# Mutating a minibinder against a DUF5675 family protein from Fibrobacter

Target sequence: MKFKRIHINIERKIFLPDRTIGWMKISREYLDTDLKTWRSREYDPQGHFVCYTMEPTVRTGPKVPGKTAIPAGTYQCIITHSKRFQRPLPLILNVPGFAGVRIHGGNRPEDTQGCILAAFKHDEKSNIIYQNATSKVIEYMTEDYNEATLTIINKR

Starting binder: MKIQLFTEEQVADLERLIQLVAELARRPSEEAKRELREIIRRAREEGASEEQIEARREKIAAVLGEEV

Folding the sequences together gives this model.
């Protein structure tokens, strides 16, 4: 029986020609077996801050492979083995027009290749992120069968 | 960490399972139900997706109108 739900919420905040910088918040829900309802203990409905993200730029026109942020919206996310990175990484499922979109480490726009980078630090002057946070995201997902709901919002 | 390694086919099945559950929640279809049951049968036969099926058991049961 499923007793926890993990929700990853990315608020895209900084929109640049070659990158998009966001805040990742993670919330948990627990099943209240007496009330048969899901409950949260988070002060903020989107959860608590975990790390920064970097994606390719958000485009309104044609997709540029490896250089376009995935559509804002809600996705399911699981952990699978990445042959490219030779390790377990989150994989985002059912992304329209995209394949193999993961959350992984990286610092600069060139590191995204269409994926979502996660890091604990953000240098506001250069808009580089650093201190790879991927393992922390994975830790949260292991609380819920190695999965999570991922919601991405453009918060201009 | 207890991470199951999925084949590309198993990932595709899981993606399709998620799509079918969402579609059936909006509009019932016997064809979609049959396809969903087949995906579940394959996953159990392979032993690879039990945690993923369990994570979605209530939603699957609701859209199929049967226990999973």
């Amino acid at each position: 029986m499923k007793f926890k739900r993990i929700h990853i919420n990315i608020e895209r905040k900084i929109f640049l020609p070659d990158r998009t910088i966001g805040w990742m918040k993670i919330s948990r829900e627990y099943l209240d077996t007496d009330l048969k309802t899901w409950r949260s203990r988070e002060y903020d409905p989107q959860g608590h801050f975990v790390c920064y993200t970097m994606e390719p730029t958000v485009r309104t026109g044609p997709k540029v492979p490896g250089k376009t942020a995935i559509p804002a919206g809600t996705y399911q996310c699981i952990i699978t083995h990445s042959k490219r990175f030779q390790r377990p990484l989150p994989l985002i499922l059912n992304v329209p027009g995209f394949a193999g979109v993961r959350i992984h480490g990286g610092n600069r726009p060139e590191d995204t290749q269409g994926c979502i980078l996660a890091a604990f630090k953000h240098d506001e002057k250069s808009n580089i992120i650093y201190q790879n946070a991927t393992s922390k995201v994975i830790e949260y997902m292991t609380e819920d069968y190695n999965e999570a709901t991922l919601t991405i919002i453009n918060k201009r | 960490m207890k991470i199951q390694l999925f084949t590309e086919e198993q990932v595709a099945d899981l993606e399709r399972l998620i799509q079918l559950v969402a579609e059936l929640a909006r509009r019932p279809s016997e064809e979609a139900k049959r396809e969903l049951r087949e995906i579940i049968r394959r996953a159990r036969e392979e032993g690879a997706s039990e945690e993923q099926i369990e994570a979605r058991r209530e939603k699957i049961a609701a859209v199929l109108g049967e226990e999973v």

All structures and binding effects here are predictions from model-built interfaces, not measurements.

## Round 1: M1->L, Q19->R, E50->A, I60->A

For these mutations together, the predicted binding verdict is favorable, and they enter the baseline. At the binder's N-terminus, M1 rests against target I138 and T142, which the shorter leucine only grazes. In helix 1, R19 keeps the glutamine's hydrogen bond to target N94 but not its packing. Positions 50 and 60, in helix 3, have no lasting target contact before or after. These contacts don't explain the gain, and no single mutation can be credited.

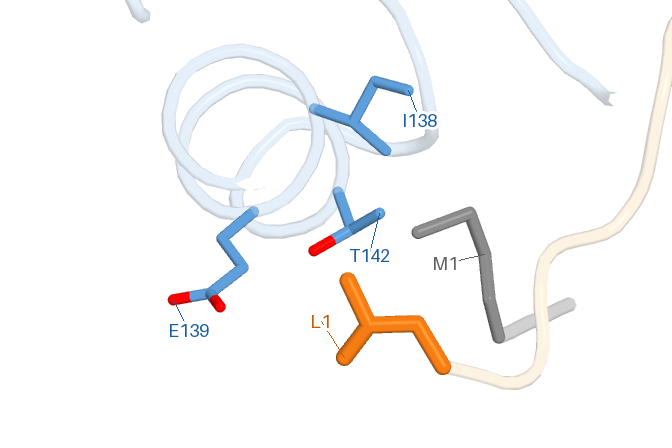
M1->L near target I138, E139 and T142, with the old side chain gray, the new one orange and target residues blue. These views use one predicted model apiece and draw its polar contacts as dashes; the description keeps to bonds found in a majority of the models.

## Round 2: L5->I, E15->M, I18->V, A55->D

Against the baseline, this variant loses heavily on predicted affinity, and the model cannot place it reliably. In the baseline, binder L5 lies against target I79, H81 and P88. E15 touches target L93 and N94 and hydrogen-bonds with N94, I18 meets target Q76, and A55 skims target K2 and E147. Methionine cannot replace glutamate's polar tip, but any of the mutations could contribute.

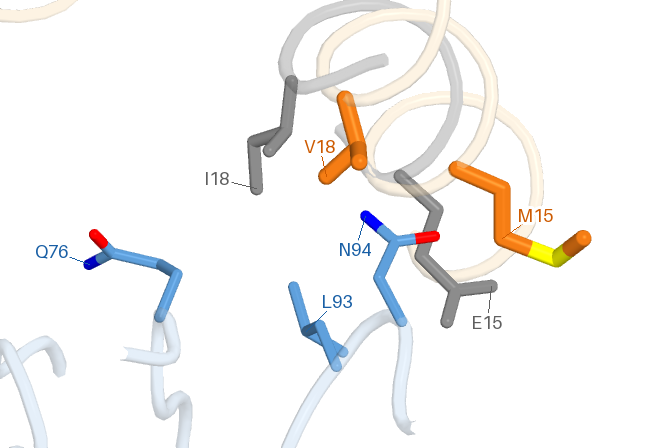
E15->M and I18->V overlaid on the baseline pose, with target Q76, L93 and N94.

## Round 3: F6->E, E15->A, I18->V, A55->G

Per the model, binding after these mutations falls steeply, leaving no trustworthy pose. Binder F6, in the N-terminal loop, normally rests on target I78, an unpromising neighbor for a charge. The other mutations shorten side chains facing target N94, Q76 and E147, and glycine may also loosen helix 3. Their effects cannot be separated.

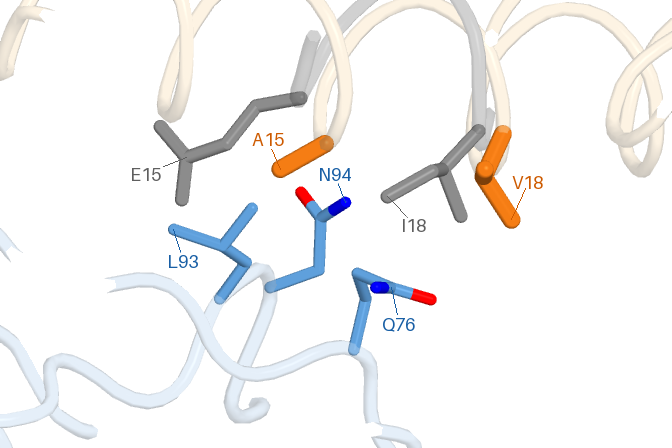
E15->A and I18->V overlaid on the baseline pose, beside target Q76, L93 and N94.

## Round 4: V11->F

For V11->F, the predicted verdict is strongly unfavorable. This helix 1 valine lightly brushes target I78, T80, L91 and L93, a largely hydrophobic strand surface. With phenylalanine, the model no longer settles on a pose. I suspect the gap is too narrow for a ring, however suitable its chemistry.

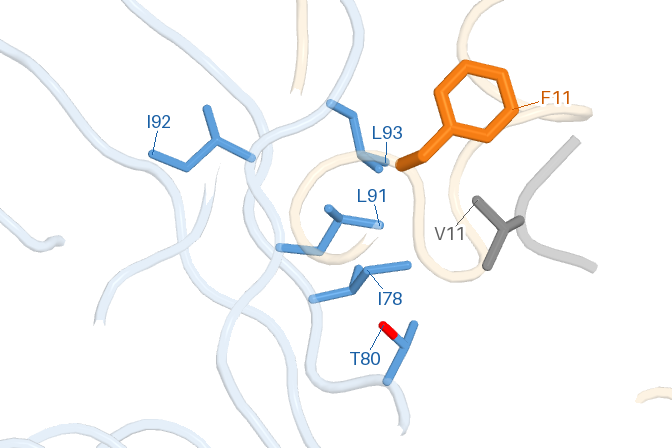
V11->F overlaid on the baseline pose, among target I78, T80, L91 and L93.

## Round 5: Q4->L, E58->D

This variant trails the baseline by a wide margin in predicted affinity, and its placement is uncertain. Binder Q4 hydrogen-bonds to target N146 through its backbone, which leucine could in principle also do. E58, in helix 3, forms a salt bridge with target R5 that the shorter aspartate might not reach. Either mutation could be responsible.

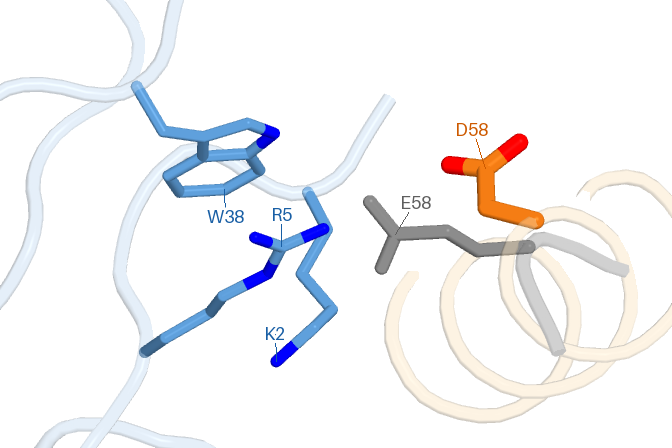
E58->D overlaid on the baseline pose, near target K2, R5 and W38.

## Round 6: E15->L

Modelled binding drops sharply after E15->L, and no dependable pose emerges. Binder E15 grips target N94 with both its main chain and its side chain, the latter bonding to the asparagine's backbone. Leucine could still lie against target L93, but its side chain cannot accept a hydrogen bond. That loss probably matters, and it may have contributed in rounds 2 and 3.

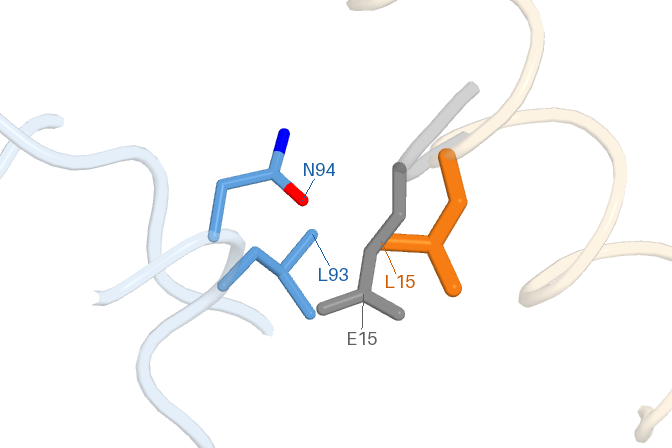
E15->L beside target L93 and N94.

## Round 7: R56->K

The predicted verdict on R56->K is unfavorable. The helix 3 arginine forms a salt bridge with target E147, whereas the lysine variant cannot be placed with confidence. Since the charge is unchanged, arginine's reach or its broad guanidinium group may be what counts.

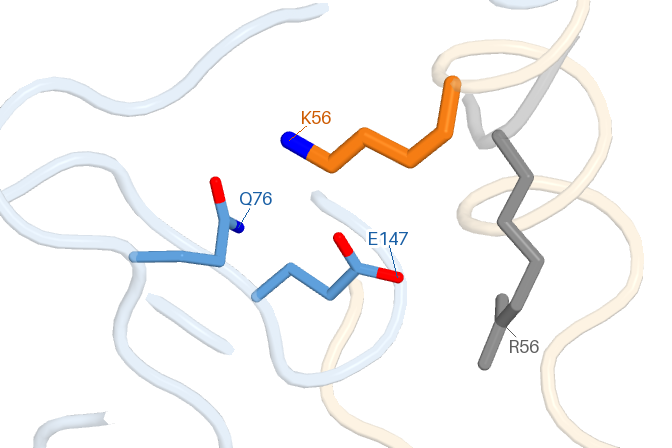
R56->K overlaid on the baseline pose, with target Q76 and E147.

## Round 8: E9->A, E46->Q

Against the baseline, this variant wins on predicted affinity, and both mutations are kept. Neither position, in helices 1 and 2 respectively, contacts the target consistently before or after. Elsewhere, binder L1 settles against target T142 and V11 against target L91, while the R56 salt bridge disappears, so that bridge seems dispensable. Removing negative charge may help indirectly, but the cause is unclear.

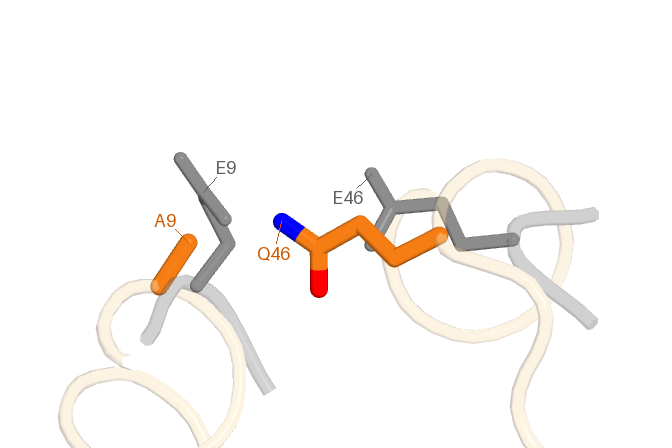
E9->A and E46->Q, with no target residue close enough to draw.

## Round 9: L1->F

Per the model, binding after L1->F moves far downward. Where leucine touches target T142, the ring also reaches I79, P88 and I138. Binder R56 and K59 gain salt bridges to target E147 and D144, but V11 loses target L91 and L14 loses target L93. Accommodating the ring may pull helix 1 off its hydrophobic seat, at a cost the new contacts do not repay.

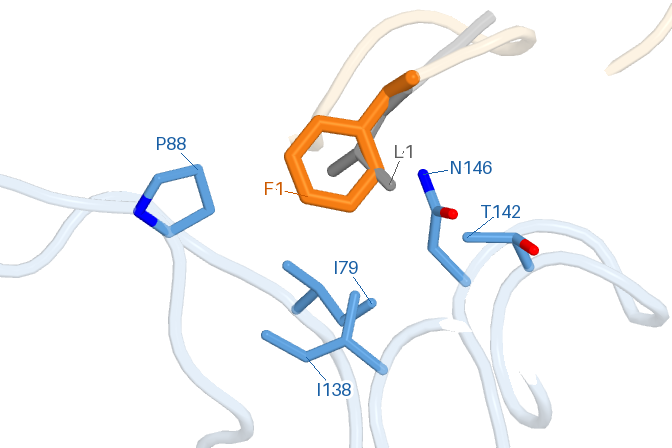
L1->F among target I79, P88, I138, T142 and N146.

## Round 10: A50->P, Q52->F

For this pair in helix 3, the computed verdict is very unfavorable. Binder Q52 hydrogen-bonds to the backbone of target Y145, while phenylalanine merely brushes target E147. Position 50 stays clear of the target, though proline could alter the helix. Binder E51 gains a hydrogen bond to Y145 and the R56 bridge returns, but L1, F6 and V11 lose contact with target T142, E147 and L91, respectively. Neither mutation can be singled out.

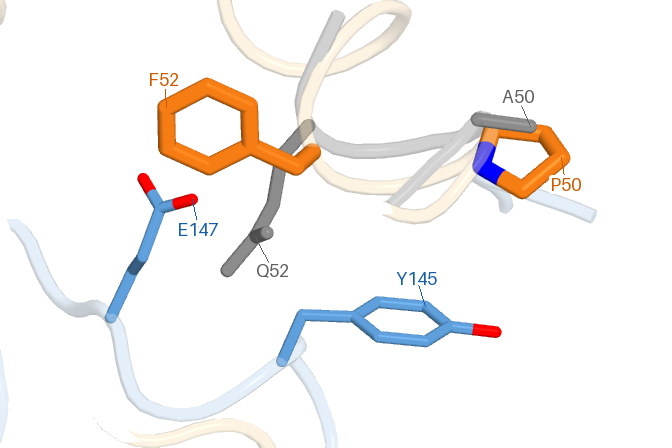
Q52->F and A50->P near target Y145 and E147.

## Round 11: F6->L

The F6->L variant beats the baseline by a wide margin in predicted affinity and replaces it. Phenylalanine lies against target I78 and E147, whereas leucine only skims I78. The pose shifts: binder Q52 now leans on E147 and R56 forms its salt bridge there, while L1 and V11 lose their hold on target T142 and L91. My reading is that a smaller, still nonpolar side chain leaves room for helix 3 to engage E147.

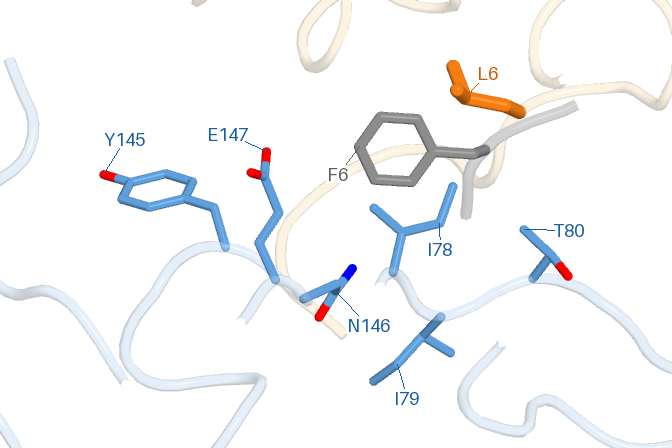
F6->L with target I78, I79, T80, Y145, N146 and E147.

## Round 12: I18->L, E51->G

Modelled binding declines after these mutations. Binder L18 keeps isoleucine's contact with target Q76 and adds L93, while position 51 only grazes target Y145 with either residue. Binder V11 gains target I78, but Q52 loses its packing against target E147. This round alone cannot apportion the loss.

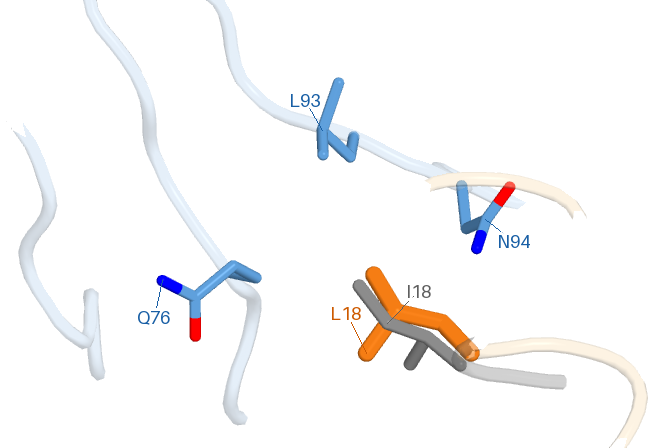
I18->L beside target Q76, L93 and N94.

## Round 13: I18->L

For I18->L alone, the predicted verdict is unfavorable, so the glycine is not needed to explain round 12. Leucine again touches target Q76 and L93, and binder L1 regains target T142, but Q52 again comes away from target E147. Leucine's different branching may nudge the binder enough to disturb helix 3.

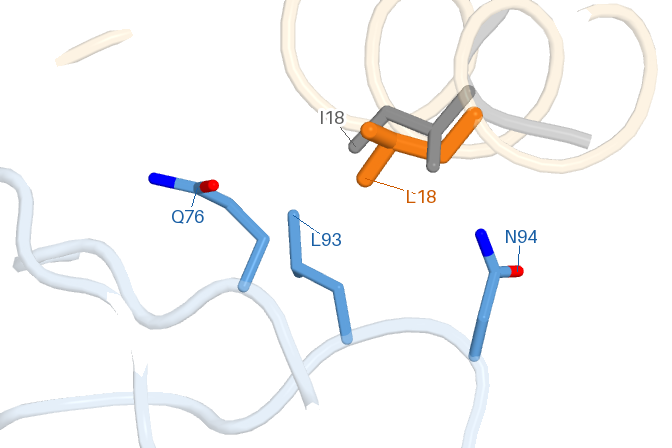
I18->L on its own, with target Q76, L93 and N94.

## Round 14: Q52->H

The Q52->H variant roughly ties the baseline on predicted affinity and is not carried forward. Histidine gives up the hydrogen bond to the backbone of target Y145, stays against E147 and adds contact with I78. The trade appears even, suggesting that the bond is replaceable if the side chain still sits well against E147, which phenylalanine in round 10 did not.

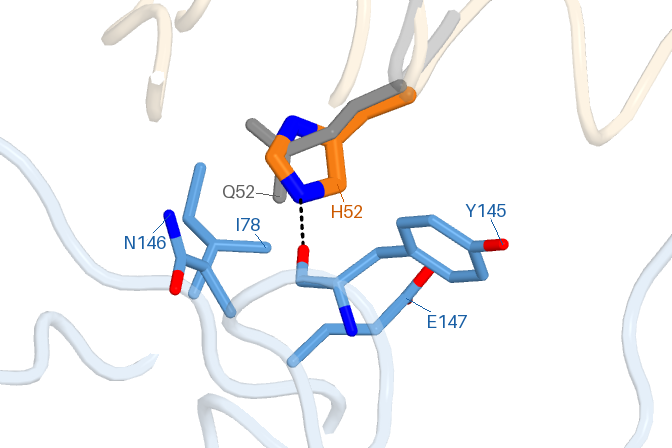
Q52->H among target I78, Y145, N146 and E147.

## Round 15: E15->L

Per the model, E15->L sends binding far downward on this baseline too. The binder adopts a different pose, with L15 against target L31, and the position's contacts with target L93 and N94 are gone. This suggests that the glutamate helps set where the binder docks.

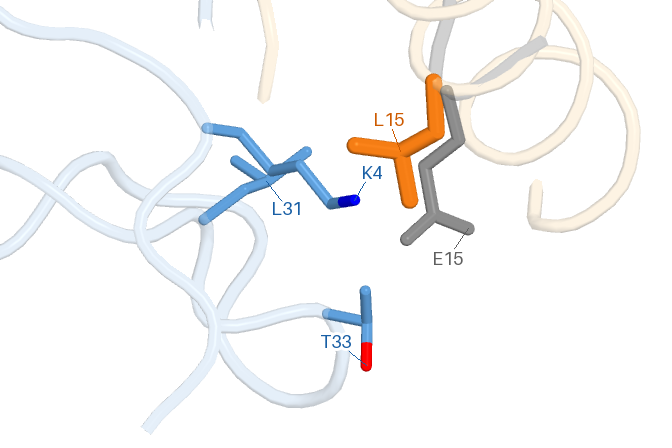
E15->L with the old binder overlaid on the new pose, near target K4, L31 and T33.

## Round 16: E15->Q

For E15->Q, the predicted verdict is strongly unfavorable. Glutamine keeps the contact with target L93 and the hydrogen bond from its own main chain to N94. It loses the packing against N94 and the side-chain bond to that residue's backbone. Binder Q4 gains a backbone bond to target N146 and V11 meets target I78, while I3 leaves target Y145. Since even this close mimic fares badly, the carboxylate itself probably matters.

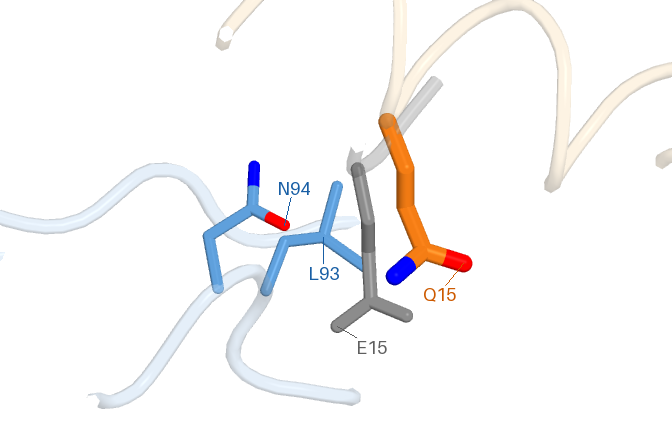
E15->Q beside target L93 and N94.

## What the target wants

The best design is the round 11 variant, carrying M1->L, F6->L, E9->A, Q19->R, E46->Q, E50->A and I60->A. It is predicted to bind far better than the start, and its modelled interface is confident.

Final binder: LKIQLLTEAQVADLERLIRLVAELARRPSEEAKRELREIIRRAREQGASAEQIEARREKAAAVLGEEV

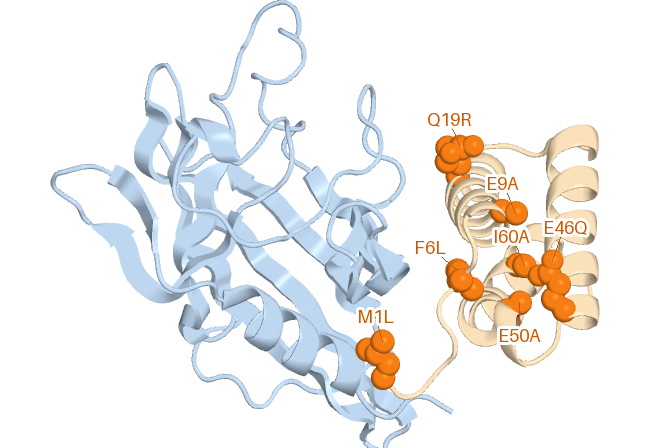
The final complex, with the target pale blue, the binder pale orange and side chains that differ from the start as orange spheres.

The predictions favor glutamate at binder position 15 above all, bonded to the backbone of target N94, with R19 also engaging that asparagine. Nearby, they favor aliphatic side chains on the target's strands: L14 against I78 and L93, I18 rather than leucine against Q76, and a small residue such as valine at 11.

The binder's N-terminal loop supplies more hydrophobic contact. In the final model, L1 and L5 cover target I79 and P88, L5 also reaches T80, and I3 meets Y145. Binder E8 adds a salt bridge to target K83, though it was never varied. In helix 3, the predictions favor glutamine or histidine at 52 and arginine over lysine at 56, both facing target E147.

They argue against phenylalanine at 1, 6 and 11, and against every replacement tried for E15. Extra contact at one position is a poor guide here, because it often comes with lost contact elsewhere.